# Ranking nanobody variants against a RelE/StbE family toxin

The target was a bacterial addiction module toxin of the RelE/StbE family.

Target sequence: MLPIRPTNRFRKDLKKAVAQDRNIKKLEKILEILSIPEPLPPEYQDHKLKGSWHDFRECHIEPDWLLIYAIIDFELRPARLGTHSELFT

Starting nanobody, numbered sequentially rather than by an antibody scheme: ELQLVESGGGLVQAGGSLTVSCAASGFSFILYGMGWSRQAPGKERELVAAIDVRGSTNYADTVKGRFTISRDNAKNTLYLQMNSLKPEDTAMYYCAAGLLGLRSLGASGYTYWGQGTQVTVSG

Computed backbone of the complex, before any changes:
Amino acid sequence: MLPIRPTNRFRKDLKKAVAQDRNIKKLEKILEILSIPEPLPPEYQDHKLKGSWHDFRECHIEPDWLLIYAIIDFELRPARLGTHSELFT
Amino acid sequence: ELQLVESGGGLVQAGGSLTVSCAASGFSFILYGMGWSRQAPGKERELVAAIDVRGSTNYADTVKGRFTISRDNAKNTLYLQMNSLKPEDTAMYYCAAGLLGLRSLGASGYTYWGQGTQVTVSG
């Protein structure tokens, strides 16, 4: 399984998600699959990002709750966690 | 479902040693930073030891050098080895877990807690 290295910004995003009473078990399931590693099931709408986020991927934990991550140097690197508005405005 | 079950508490004489364990189930243990907290009657809960997902540790000054936190990811088990126990170590000891948690001694990173195991140090 891949070691997981969250960014400092992801750690802040996760603290916020806990304070908002988000369903952390959904995030855990996604991280488990990605760390095996295995492809995410289609319902998570996992895809590559473009532009300044090239080399990163995005998936939908819920319709408007997103994980941005990369797999680089044999590590799973969670980068951001939040809504579309929080991450892209 | 997600459970943290502590065991191994008991009565021990001052200067003695004791190991408490926490069995985890219902979640992917390797994704969680773990910690031990304690609460004595009339006192606030205090995190005394933490271990992150990579095995890096942190200790409160009150237990540093006497307590050792460890994890066995194959058995989904967290341990606290307590040596040179003092009457002041008497408390209910709680296991705690936080997804991708740091080796933090702050309680805000832990979202799951066990029911505790009593450690009583007589002496």

All structures and binding outcomes described here were computed predictions, not experimental observations.

## Round 1: L99T

The change L99T, in the binder's CDR3, ranked far worse than the starting sequence. L99 had rested against target residues I24, L27 and E28, and with threonine the nanobody could not be placed reliably. The shorter, more polar side chain probably covered this largely hydrophobic helical patch poorly. The start remained the parent sequence.

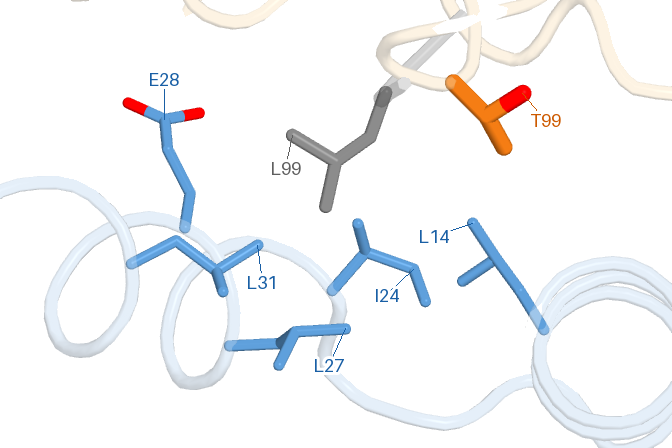
L99T laid onto the earlier pose, with the old side chain gray, the new one orange and target residues L14, I24, L27, E28 and L31 blue. Throughout, dashed lines are the polar contacts of just the one model drawn; a bond that most other predictions lack is treated as absent in the text.

## Round 2: I30L

With I30L in CDR1, predicted affinity was essentially unchanged. Isoleucine had touched the target's M1, whereas leucine made no lasting contact, suggesting that this packing contributed little. The parent sequence kept I30.

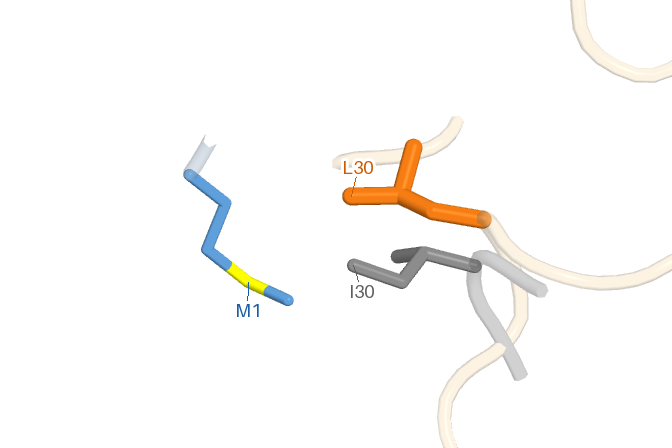
I30L beside target residue M1.

## Round 3: V53R

V53R, in CDR2, was predicted to strengthen binding greatly. Valine had no consistent partner, but arginine formed a hydrogen bond to the backbone of the target's I4. Its long side chain can carry hydrogen bond donors to a loop beyond valine's reach.

That gain apparently outweighed the nearby positive charge of target R11 and the loss of packing between binder L31 and target L31, and between binder T111 and target V18. This variant became the parent sequence.

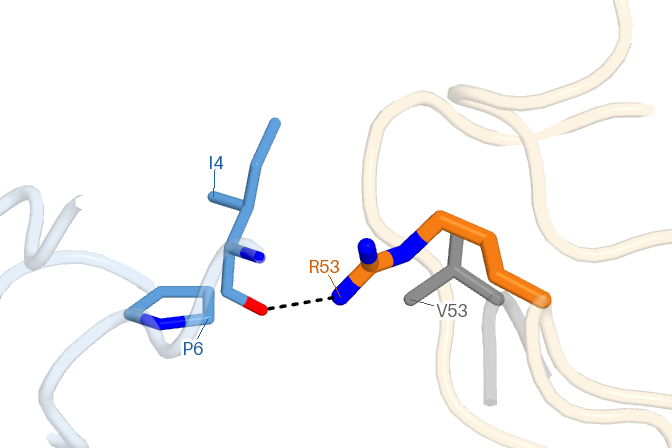
V53R with target residues I4 and P6.

## Round 4: G26S

G26S, in CDR1, was far inferior by the score and was dropped. The glycine backbone had formed a hydrogen bond with target K25, while the serine variant had no dependable binding pose. Glycine can adopt backbone angles that other residues resist, so even a small side chain may have disturbed the loop.

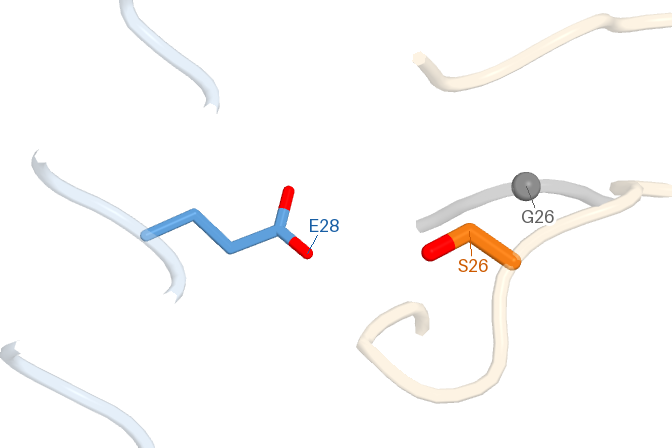
G26S laid onto the earlier pose, near target E28.

## Round 5: S28R

Predicted affinity was much lower with S28R in CDR1. Serine had nestled against target E28, bonding to it through the backbone, and had also hydrogen-bonded to target E32. Arginine might seem suited to these acidic neighbors, but no convincing complex emerged, perhaps because it was too bulky. S28 stayed.

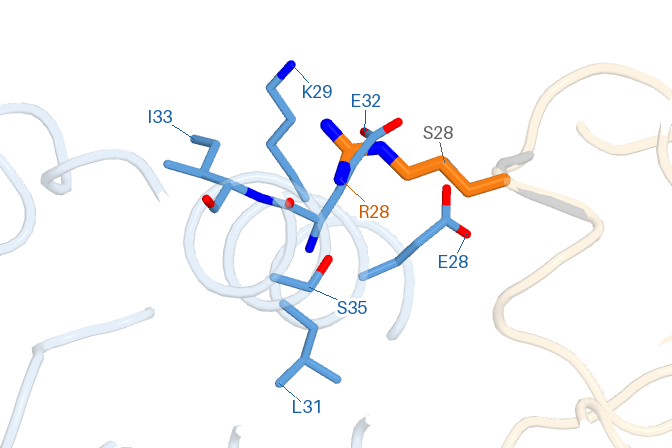
S28R laid onto the earlier pose, among target residues including E28, E32 and S35.

## Round 6: I30R

The CDR1 change I30R ranked better than the parent sequence. Arginine preserved isoleucine's contact with target M1 and added a hydrogen bond to target S35. Its hydrocarbon stem can pack while its tip reaches a polar partner, which may explain why it helped where leucine had not. The parent sequence now carried both V53R and I30R.

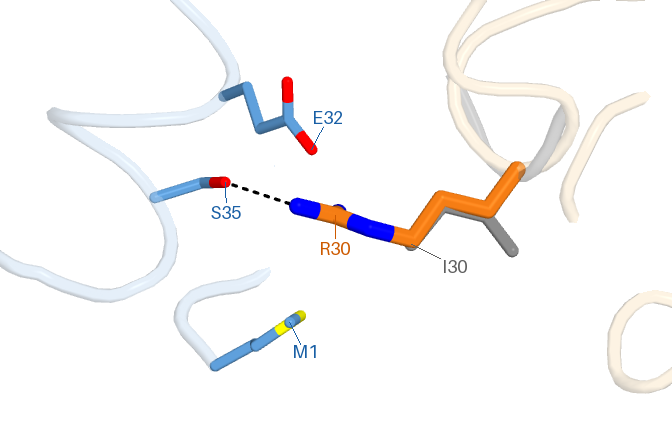
I30R with target residues M1, E32 and S35.

## Round 7: L99K

L99K, in CDR3, was predicted to weaken binding sharply and was set aside. Leucine's fit against target I24, L27 and E28 gave way to an uncertain pose. Although lysine could in principle pair with E28, placing a charge against the two hydrophobic residues probably cost more.

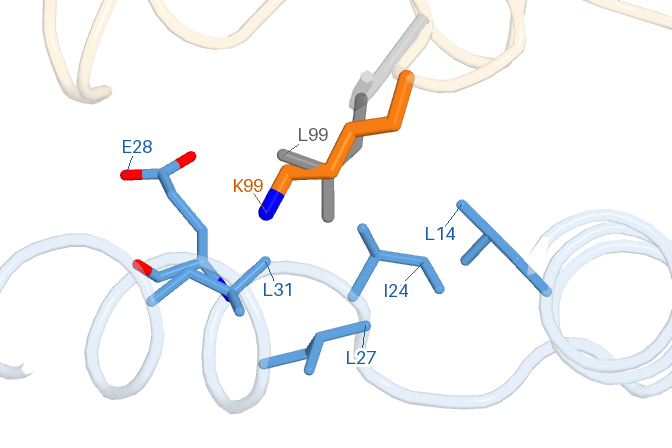
L99K laid onto the earlier pose, with target L14, I24, L27, E28 and L31.

## Round 8: F27E

Introducing F27E into CDR1 gave a variant that ranked far worse. F27 had only grazed target K25 and E28, so direct contacts did not explain why the variant lacked a reliable pose. The ring may have supported CDR1 from within, and glutamate may also have been repelled by E28. F27 was retained.

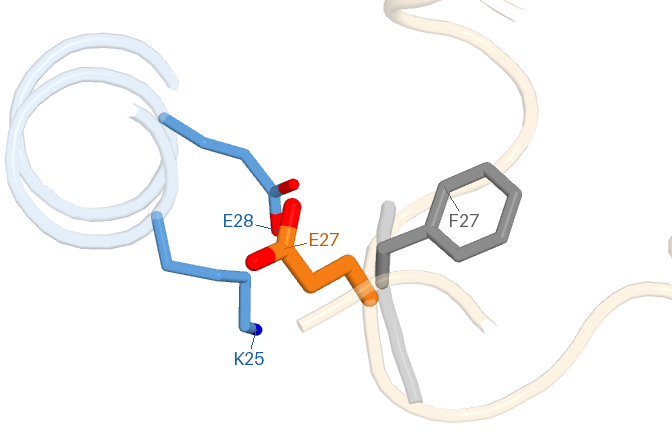
F27E laid onto the earlier pose, near target K25 and E28.

## Round 9: T111Y

T111Y, in CDR3, lowered predicted affinity substantially. In the parent sequence, threonine merely brushed target V18. A larger residue might have extended that contact, but the tyrosine variant could not be positioned with confidence. Crowding by the ring was one possible cause, and T111 stayed.

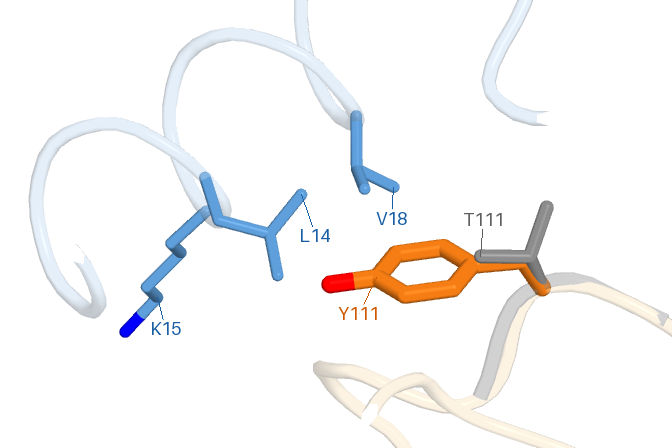
T111Y laid onto the earlier pose, with target L14, K15 and V18.

## Round 10: G26R

By the score, G26R in CDR1 was greatly inferior to the parent sequence. Glycine's backbone had bonded to target K25, but with arginine the binding arrangement was unresolved. Since neutral serine had also fared badly, losing glycine seemed a likelier cause than charge repulsion alone. The change was discarded.

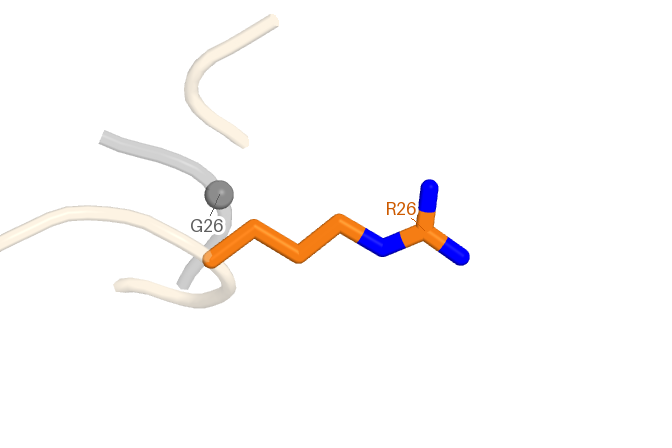
G26R laid onto the earlier pose, with no target residue close enough to be drawn.

## Round 11: S28Y

S28Y, in CDR1, ranked far worse and was not kept. Serine had hydrogen-bonded to target E28 and E32, whereas tyrosine yielded no trustworthy pose. Both residues carry a hydroxyl, but tyrosine holds it beyond a large ring, probably too far out for this close approach to the helix.

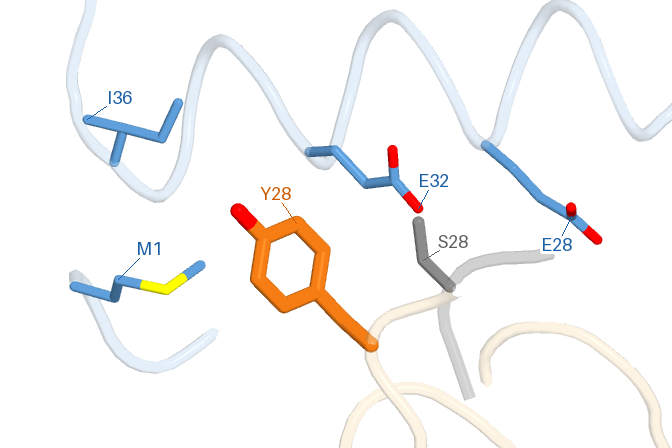
S28Y with target residues M1, E28, E32 and I36.

## Round 12: L100D

The CDR3 change L100D was predicted to weaken binding severely. Leucine had lain against target I4, F10 and L31, with a backbone hydrogen bond to target R11. Aspartate instead touched target P6 and formed a salt bridge with R11, and the nanobody shifted.

Binder L31 gained contact with target E28, and binder R53 packed against target I4 while moving its hydrogen bond from that residue's backbone to the backbone of target L2. However, the bonds from binder G26 and R30 to target K25 and S35, respectively, disappeared. The salt bridge seemingly could not replace a hydrophobic anchor, and L100 remained.

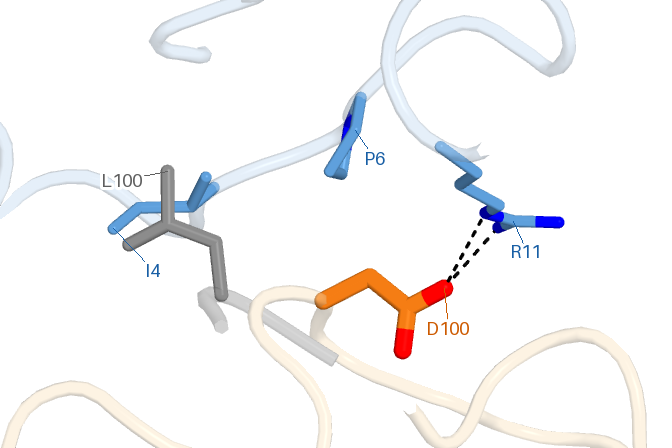
L100D with target I4, P6 and R11, the old binder laid onto the new pose.

## Round 13: G26Y

Predicted affinity fell steeply with G26Y in CDR1. Tyrosine found no stable partner, the backbone bond to target K25 vanished, and binder S28 lost its backbone bond to target E28. Together with serine and arginine, this suggested that the loop's shape depended on glycine, which was kept.

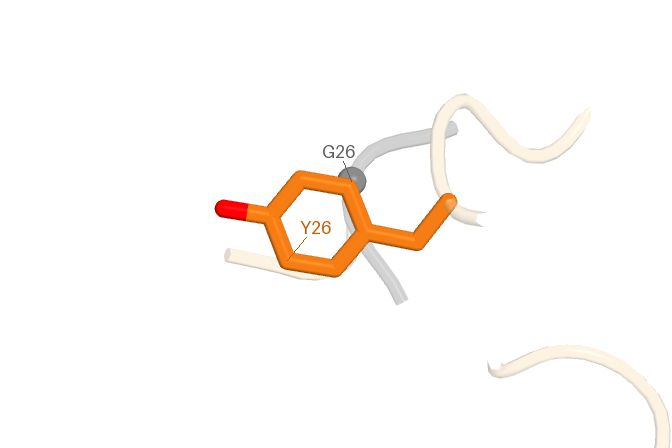
G26Y, the old binder laid onto the new pose, with no target residue near enough to show.

## Round 14: F27Y

F27Y, in CDR1, ranked far worse than the parent sequence. Phenylalanine's faint contacts with target K25 and E28 were lost, as were the backbone bonds that binder G26 and S28 made to those residues. Binder L31 also stopped packing against target E32.

That an added hydroxyl had such wide effects suggested, as glutamate had, that F27 positioned its neighbors and tolerated polarity poorly. The change was rejected.

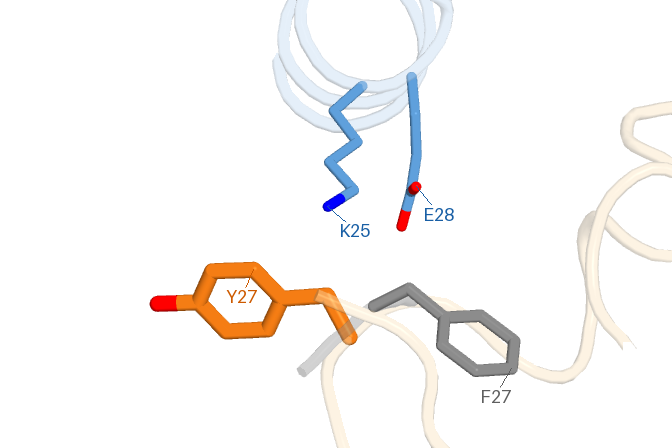
F27Y near target residues K25 and E28.

## Round 15: S28K

The variant with S28K in CDR1 was markedly inferior by the score. Lysine gave up serine's hydrogen bonds to target E28 and E32 and only skimmed E32. In the shifted pose, binder G26 lost target K25, and binder R30 lost target M1 and S35.

New contacts from binder L31 to target M1, and from binder R53 to target L2 and I4, did not compensate. As with arginine, fit appeared to matter more than complementary charge, and S28 stayed.

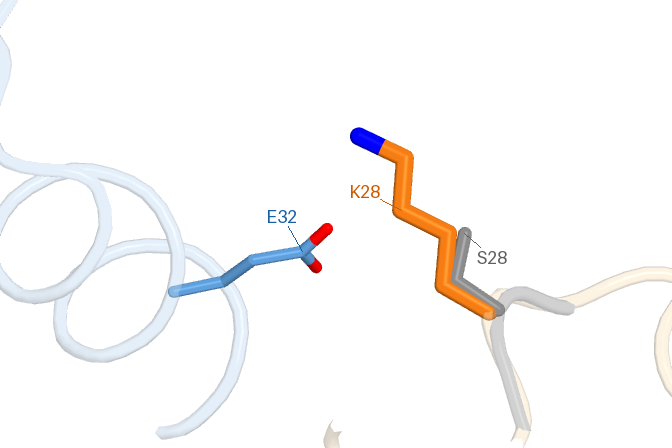
S28K near target E32, the old binder laid onto the new pose.

## Round 16: S28G

S28G, in CDR1, ranked worse, though less severely than the bulky replacements. Glycine made only marginal contact with target E28 and E32, where serine had formed hydrogen bonds. Small size alone thus seemed insufficient without the hydroxyl. The parent sequence was unchanged.

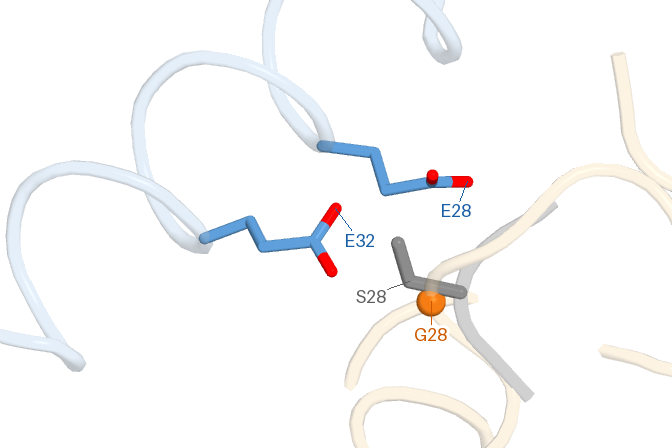
S28G with target residues E28 and E32.

## Round 17: R54D

R54D, in CDR2, left predicted affinity about the same. It removed a positive charge near target R5, but aspartate made no persistent contact of its own. Binder L100 gained packing with target P6, and binder G101 gained a backbone bond to target R11, while binder L102 lost its contact with R11. These effects may have balanced out, and the change was not carried forward.

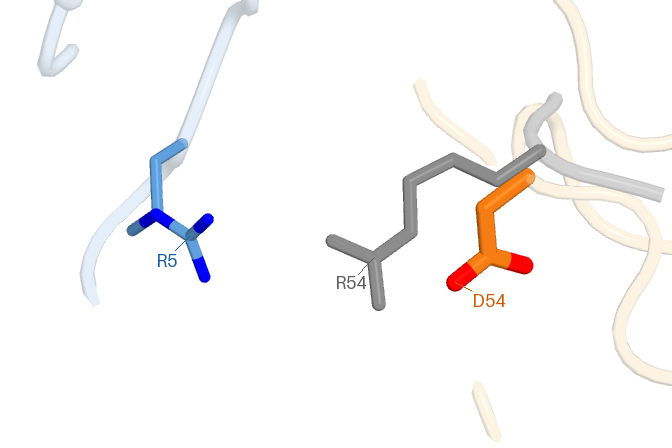
R54D beside target residue R5.

## Round 18: L99R

L99R, in CDR3, was predicted to weaken binding greatly, so leucine stayed. No credible pose replaced its packing against target I24, L27 and E28. Threonine, lysine and arginine differ in size but are all more polar than leucine, which pointed to a need for a hydrophobic side chain here.

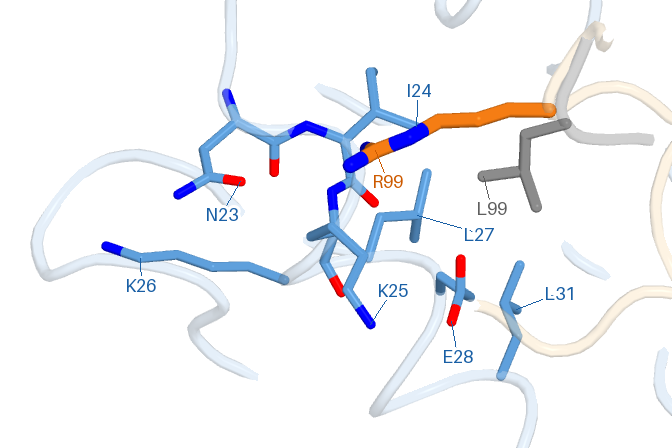
L99R laid onto the earlier pose, among target residues including I24, L27 and E28.

## The final design and what the predictions favored

The best design combined V53R and I30R. It ranked far better than the start, and its interface was predicted with moderate confidence.

Final sequence: ELQLVESGGGLVQAGGSLTVSCAASGFSFRLYGMGWSRQAPGKERELVAAIDRRGSTNYADTVKGRFTISRDNAKNTLYLQMNSLKPEDTAMYYCAAGLLGLRSLGASGYTYWGQGTQVTVSG

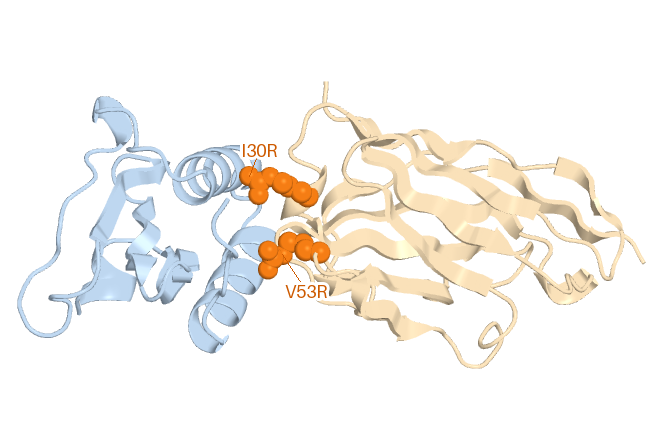
The whole final complex, with the target pale blue, the binder pale orange and the side chains changed by I30R and V53R as orange spheres.

The predictions favored hydrophobic anchors in CDR3: binder L99 against target I24, L27 and E28, and binder L100 against target I4, F10 and L31. In the binder's CDR1, they favored glycine at 26 for the backbone bond to target K25, phenylalanine at 27, probably as loop support, and a small hydroxyl-bearing serine at 28 for target E28 and E32. Binder L31, Y32 and L102 also contacted the target but were never varied.

The predicted gains came from long hydrogen bond donors at binder positions 30 and 53, where arginine reached target S35 and the backbone of target I4. The predictions disfavored polar or charged replacements for the leucine anchors or F27, side chains at 26, and bulk at 28 or 111, even where a new charge looked complementary to the target.